Scientist: The target is a bacterial calcineurin-like phosphoesterase domain-containing protein: MRTLAIGDIHGSLAALETLASALCIKKDDTLVMLGDYVDRGPDSRGVVEYLLALRGRANLVTLLGNHEIAMMDSRRDRKMLAQWLALFGGEATLASYGVPALGEVPSAHWEFFKSCRAYYETDTDFFVHAGAAPDLPLDRQPADMLFWKRFENPAPHCSGKRMICGHTIQSGGVPRDLGHAVCLDTAAYDGDGWLTCLDTRANRYWQANNRRELREGMLGRG

The starting design is a 65-residue minibinder: MSPVLYILIEFEAEDLTIKQLKVVVALYEEELEEYEEEGNPDYDMIEKIFEKYSEALEEKEEEER

Here is the predicted structure of the unmutated complex.
């Protein structure tokens, strides 16, 4: 039984499929998706469809990312919609659905976004999209920490658990490991980027890209 | 927090294109009008953000001349 964490996907369906296949995902595996499934990359719709199907094949935990928040808020706020389209890469998301506007996105996909969690916790690790204030328990974290805080040498959390997060793209294309915190965002949507999956017990990671290439490594080395 | 304030957190002005900056500047102009009408105590903060992105836009437009 493994606990696997996957970084920011951003529409990188080919990379996601390649990782899932290579890891031979089993029904008793726990997969923690760290958020940011949509925007920028080529197939946001396909990623959401894949994750919905994956629910029947493993223990799937899906965290909410700031890009899902921006997409959901865009339904009700014209200023957020303008930002989502112009700045967040939301035009790529609409293109993947083949629709001119958010009103035609399937209701099952909105329900998927609404079902996403703010954090997840095991005995040794906690999982957030972006970050956590080190002196607050997870259930009291403000939204700006959970969804927007950049990975800038975070302090150890008061729980004593290791933080596993995404959100902040790591230069050099490998996860950043501080011991007490690990960031898995390796720019999967980018032409030179990778989607990273970490085995949290083995401290081993795999990476795939949208050309379906695969590589692996260990935390603490690069 | 206002959706427009996410721009300050997420995007550096130097990294935005002219097209993106025009969207940001227009949004902050609108926020300034709303904050002024409401007497919002954060008006000076929004004005400072607006100036930051307006200056970036002017600089990039000048570079493309």
């Amino acid at each position: 039984m493994r606990t696997l964490a996957i970084g920011d996907i951003h529409g990188s369906l080919a990379a996601l499929e390649t990782l899932a296949s290579a890891l031979c995902i089993k029904k008793d595996d726990t997969l923690v998706m760290l958020g940011d499934y949509v925007d920028r990359g080529p197939d946001s719709r396909g990623v959401v469809e894949y994750l919905l199907a994956l629910r029947g094949r493993a223990n799937l935990v899906t965290l909410l990312g700031n890009h899902e928040i921006a997409m959901m808020d865009s339904r009700r706020d014209r200023k957020m919609l303008a930002q989502w389209l112009a700045l967040f890469g939301g035009e790529a998301t609409l293109a993947s659905y083949g629709v001119p506007a958010l009103g035609e996105v399937p209701s099952a996909h909105w329900e998927f976004f609404k079902s996403c969690r703010a954090y997840y916790e095991t005995d040794t690790d906690f999982f957030v999209h972006a970050g956590a204030a080190p002196d607050l328990p997870l259930d009291r974290q403000p939204a700006d920490m959970l969804f927007w805080k950049r990975f800038e040498n975070p302090a150890p959390h008061c729980s004593g658990k290791r933080m596993i997060c995404g959100h902040t793209i790591q230069s050099g294309g490998v996860p950043r490991d501080l011991g007490h915190a690990v960031c898995l965002d390796t720019a999967a949507y980018d032409g030179d980027g990778w989607l990273t999956c970490l085995d949290t017990r083995a401290n081993r990671y795999w990476q795939a890209n949208n050309r379906r290439e695969l590589r692996e490594g260990m935390l603490g080395r690069g | 927090m206002s959706p427009v304030l996410y721009i300050l957190i997420e995007f550096e002005a130097e990294d935005l294109t002219i097209k993106q900056l025009k969207v940001v500047v227009a949004l902050y102009e609108e926020e300034l009008e709303e904050y002024e009408e409401e007497g919002n105590p954060d008006y000076d903060m929004i004005e400072k953000i607006f100036e930051k992105y307006s200056e970036a836009l002017e600089e990039k437009e000048e570079e493309e001349r």

Where do they meet?

Colleague: The binder's first two helices and their connecting loop cover a mostly helical site. Target Met80, Leu87, Phe88 and Trp148 offer hydrophobic surface, alongside positively charged Arg78, Lys79 and Arg150. All structures and binding outcomes here are computed predictions, not measurements.

Scientist: Does the E31D mutant bind more tightly or more loosely than the start?

Colleague: More tightly, by prediction, so it becomes the running best. In binder helix 2, the shorter Asp31 keeps the salt bridge to target Lys79 and also packs against it. That closer fit may outweigh binder Glu30 and Glu34 losing hold of the same lysine.

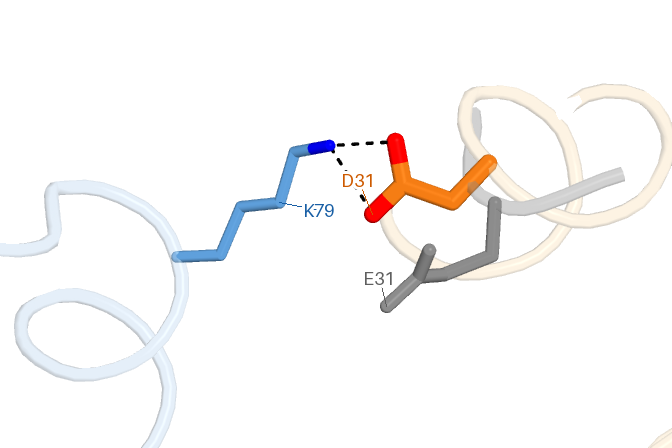
E31D beside target Lys79, with the old side chain gray, the new one orange and the target blue. These views use one predicted model apiece and draw its polar contacts as dashes; some don't hold up in repeat predictions, and the text doesn't count them.

Scientist: How would F11M+Q20Y+E30L change engagement with the target?

Colleague: It greatly weakens predicted engagement, leaving no reliable pose. Beforehand, binder Phe11 covers target Leu87 and Phe88, binder Gln20 hydrogen-bonds to target Ala86's backbone, and binder Glu30 has no steady partner. No single edit can be blamed.

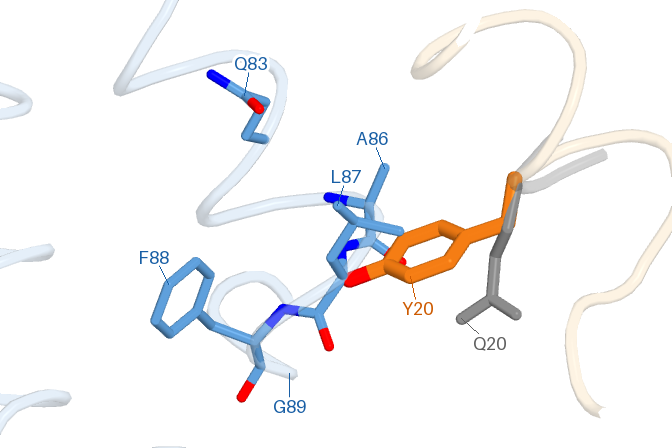
Q20Y overlaid on the earlier pose, near target Gln83, Ala86, Leu87 and Phe88.

Scientist: Is the E36K mutant a stronger binder?

Colleague: No, it is predicted to be far weaker, with no dependable placement. The edit reverses a charge in a binder loop, but Glu36 has no lasting target contact, so the contacts don't explain this.

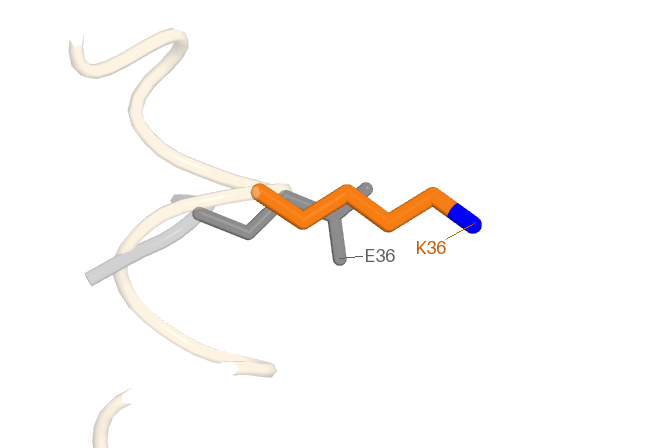
E36K, with no target residue nearby.

Scientist: Claim: E10D+E30Q+D31Q binds better than the running best. Agree or disagree?

Colleague: Disagree; modelled binding is far worse and the pose uncertain. Binder Glu10 had reached target Trp148 and Arg150, and binder Asp31 had paired with target Lys79. Shortening one acid and neutralizing others plausibly suits this positive site poorly.

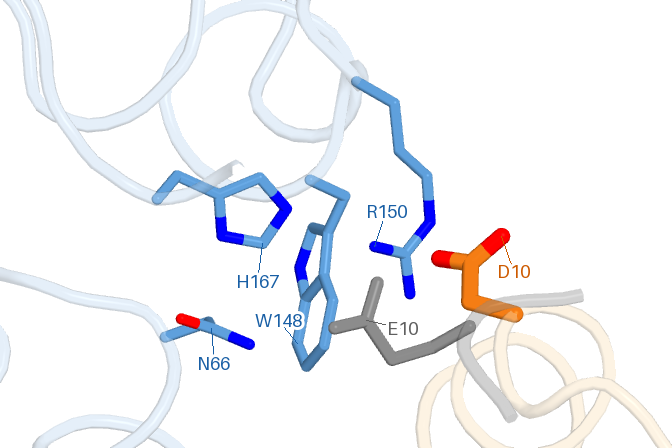
E10D near target Asn66, Trp148, Arg150 and His167.

Scientist: Does P3S+V4T+V24A strengthen binding?

Colleague: No, predicted binding gets weaker. Binder positions 3 and 4 lack steady contacts before and after. In helix 2, Val24 rests on target Leu87, whereas Ala24 only grazes it, and binder Glu10 leaves target Trp148. The edits' separate effects are unresolved.

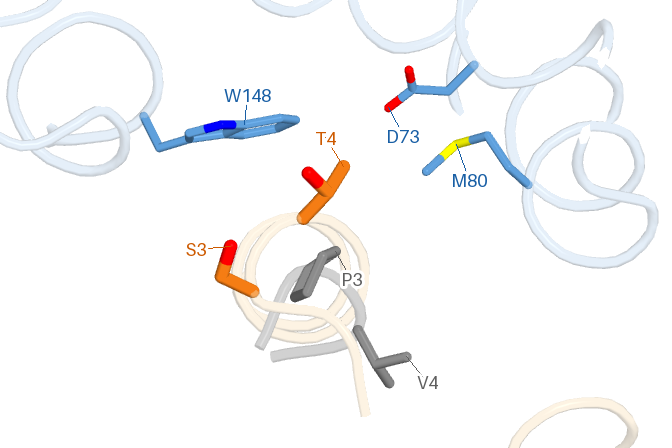
P3S+V4T with target Asp73, Met80 and Trp148.

Scientist: Would ordering R65Q give me a better binder?

Colleague: No, an equivalent one is expected, so it isn't kept. The binder's last residue engages the target in neither form, although binder Asp31 stops packing against target Lys79.

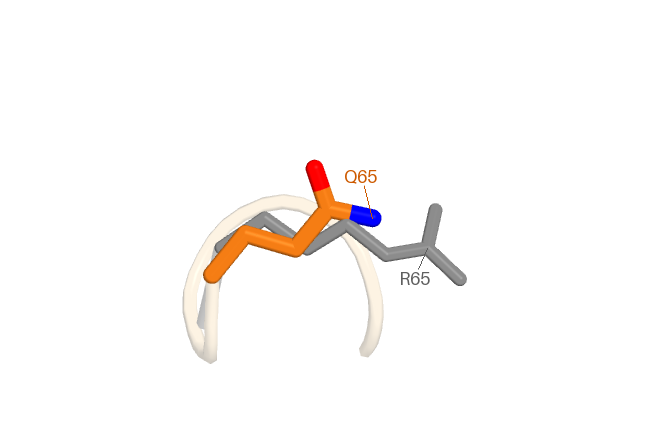
R65Q, with no target residue in range.

Scientist: Does L16V bind more tightly or more loosely than the running best?

Colleague: Far more loosely in the prediction, without a convincing pose. Leu16, in the binder's connecting loop, lies against target Leu87. The shorter, beta-branched valine may fail to reach it or may distort the loop.

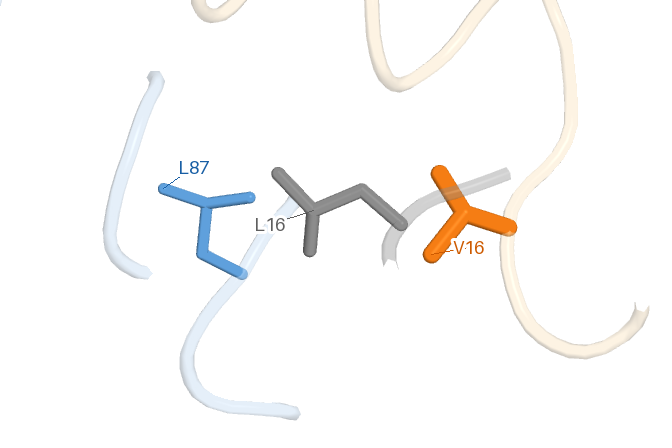
L16V overlaid on the earlier pose, beside target Leu87.

Scientist: How would F11R change engagement?

Colleague: Computed engagement weakens sharply, and no trustworthy pose remains. Binder Phe11 lays its ring on target Leu87 and Phe88. Arginine brings a charge to that hydrophobic patch, where burial is probably costly.

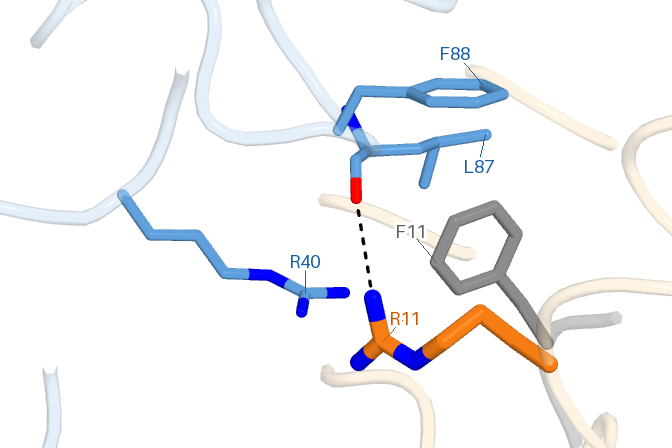
F11R near target Arg40, Leu87 and Phe88.

Scientist: Is P3S+V4T+I9M a stronger binder?

Colleague: Yes, it is predicted stronger and becomes the running best. The old helix 1 residues hardly engage the target. Now Ser3 hydrogen-bonds to target Asp77, touches Met80 and makes a backbone hydrogen bond with Gln83, while Thr4 brushes target Lys79 and Gln83. Met9 packs against target Asp144 and Trp148, where Ile9 only skimmed target Arg150. Together they seem to anchor the helix better.

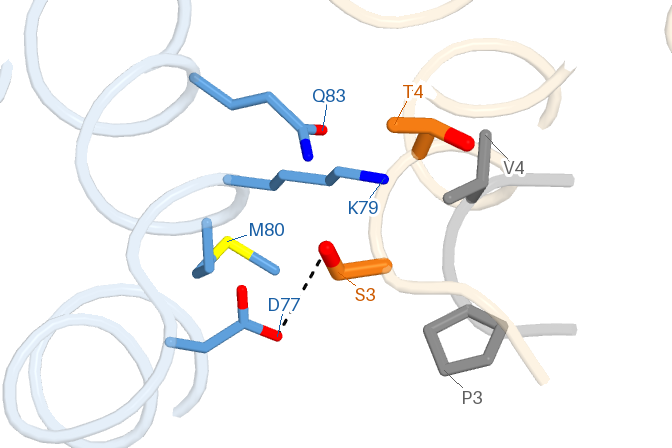
P3S+V4T near target Asp77, Lys79, Met80 and Gln83, with the old binder overlaid on the new pose.

Scientist: Claim: F11N+V24A+Y35F beats the running best. Agree or disagree?

Colleague: Disagree; it is predicted to bind far worse. Binder Asn11 and Ala24 merely graze target Leu87, and position 11 no longer covers target Phe88. Binder position 35 stays uninvolved. New polar contacts, including binder Glu10 with target His67, apparently cannot offset the lost packing and binder Ser3's lost hydrogen bonds.

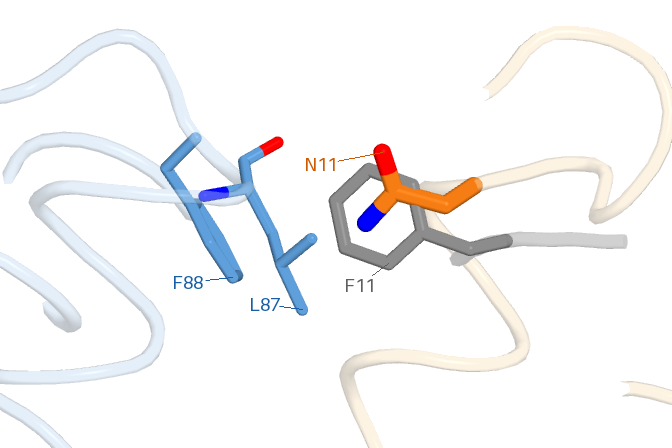
F11N beside target Leu87 and Phe88.

Scientist: Does S2P+E12D+A13P strengthen binding?

Colleague: Yes, modelled binding strengthens, and these edits carry forward. Unlike Ser2, binder Pro2 packs against target Met80 and Trp148, while loop positions 12 and 13 remain unengaged. The pose shifts: binder Met1 meets target Asp73, and binder Ser3 trades its partners for target Asp144. Prolines might also stiffen the loops, but no edit is isolated.

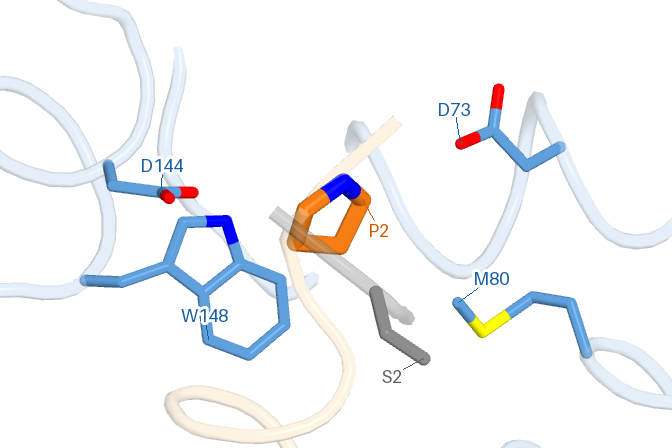
S2P near target Asp73, Met80, Asp144 and Trp148, with the old binder overlaid on the new pose.

Scientist: Would ordering P2S+V24A+I49L give me a better binder?

Colleague: No, a much worse one is expected. Binder Ser2 gives up proline's packing on target Met80 and Trp148, and binder Met1 and Ser3 lose contacts too, suggesting a loosened N-terminus. Binder Ala24 still reaches target Leu87, and position 49 stays off the interface.

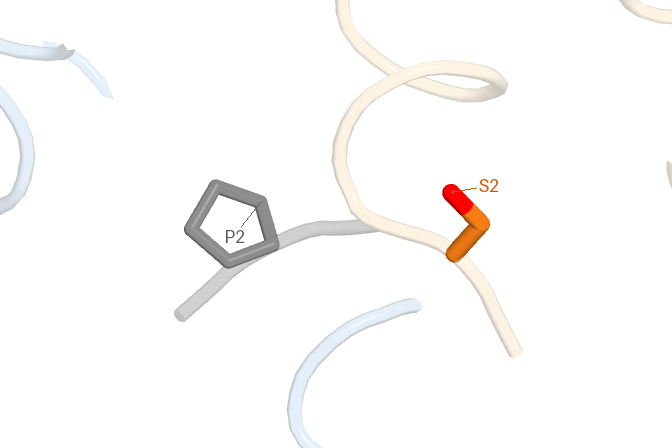
P2S, with the old binder overlaid on the new pose and no target residue nearby.

Scientist: Does L5F+L8A+V24A bind more tightly or more loosely?

Colleague: More tightly, as computed, making it the running best. Binder positions 5 and 8 have no steady target contact either way, and Ala24 keeps little of valine's packing on target Leu87. The pose shifts, returning binder Ser3 to target Asp77, Met80 and Gln83 as binder Pro2 leaves target Trp148. Internal repacking may be responsible; V24A evidently needn't spoil a design.

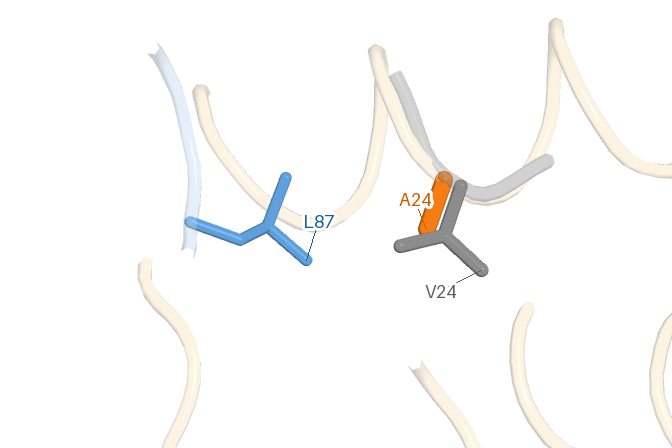
V24A beside target Leu87.

Scientist: How would I49L alone change engagement?

Colleague: It strengthens predicted engagement and is kept. Neither side chain in binder helix 3 engages the target, so the contacts offer no explanation. An edit from a losing combination can still help in another setting.

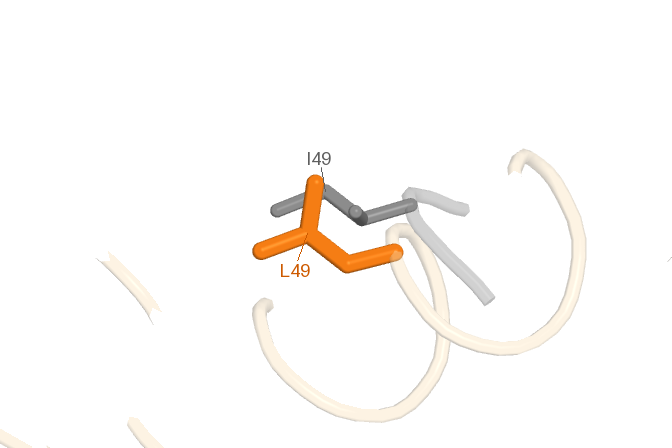
I49L, with no target residue close by.

Scientist: Is E36K+E47K+R65Q a stronger binder?

Colleague: No, it is predicted to bind about as well, so the running best stands. None of these binder positions holds the target before or after. E36K's earlier penalty therefore seems to depend on the surrounding sequence.

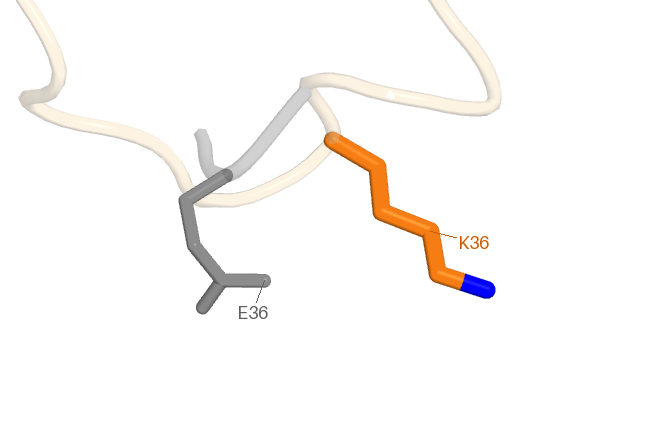
E36K, with the old binder overlaid on the new pose and no target residue in range.

Scientist: Claim: T4N+Y6W+E10H binds better. Agree or disagree?

Colleague: Disagree; computed binding is far worse, with no settled pose. All three replace interface residues in helix 1. Thr4 touches target Lys79, while Tyr6 hydrogen-bonds to target Asp73 and packs against Met80 and Trp148. Glu10 forms a salt bridge with target Arg40 and a hydrogen bond with Asn66. Losing tyrosine's hydroxyl and glutamate's charge may undo this network.

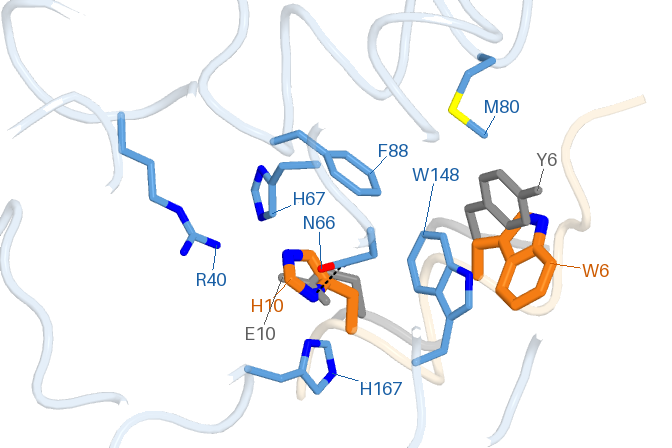
Y6W+E10H near target Arg40, Asn66, Met80, Phe88 and Trp148.

Scientist: Does E10Y+F11N+E33R strengthen binding?

Colleague: No, predicted binding weakens. Binder Tyr10 hydrogen-bonds to target Arg40 and His67 and packs broadly, but forfeits the salt bridge. Binder Asn11 scarcely reaches target Leu87 and Phe88, and position 33 remains unengaged. Tyrosine's new contacts apparently cannot make up for the losses.

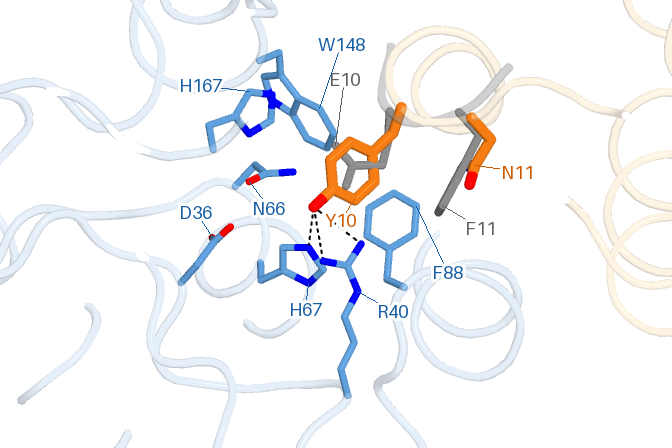
E10Y+F11N near target Arg40, His67, Phe88, Trp148 and His167.

Scientist: Which design is best overall?

Colleague: The one carrying S2P+P3S+V4T+L5F+L8A+I9M+E12D+A13P+V24A+E31D+I49L. It has a confidently modelled interface and is predicted to bind far better than the start.

Its sequence is: MPSTFYIAMEFDPEDLTIKQLKVAVALYEEDLEEYEEEGNPDYDMIEKLFEKYSEALEEKEEEER

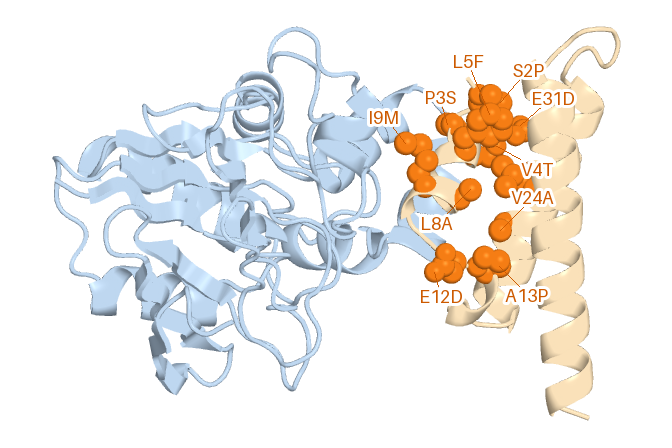
The final complex, with the target pale blue, the binder pale orange and side chains that differ from the start as orange spheres.

Scientist: What does this target want from a binder?

Colleague: The predictions favor hydrophobic cover for target Leu87, supplied by binder Ile7, Phe11 and Val23, with Phe11 also covering target Phe88. Binder Tyr6 and Met9 pack against target Trp148, and binder Leu27 lies along target Lys79, Ala82 and Gln83.

Around that core, they favor hydroxyls at binder positions 3 and 6, facing target Asp77 and Asp73, and acids opposite the positive charges. Binder Glu10, Asp12 and Glu30 pair with target Arg40, Arg150 and Arg78, respectively, and binder Asp31 and Glu34 share target Lys79.

They disfavor charged or small polar replacements for binder Phe11 and shortening Leu16 to valine. Every mutant replacing binder Glu10 also fares worse, though always alongside other edits.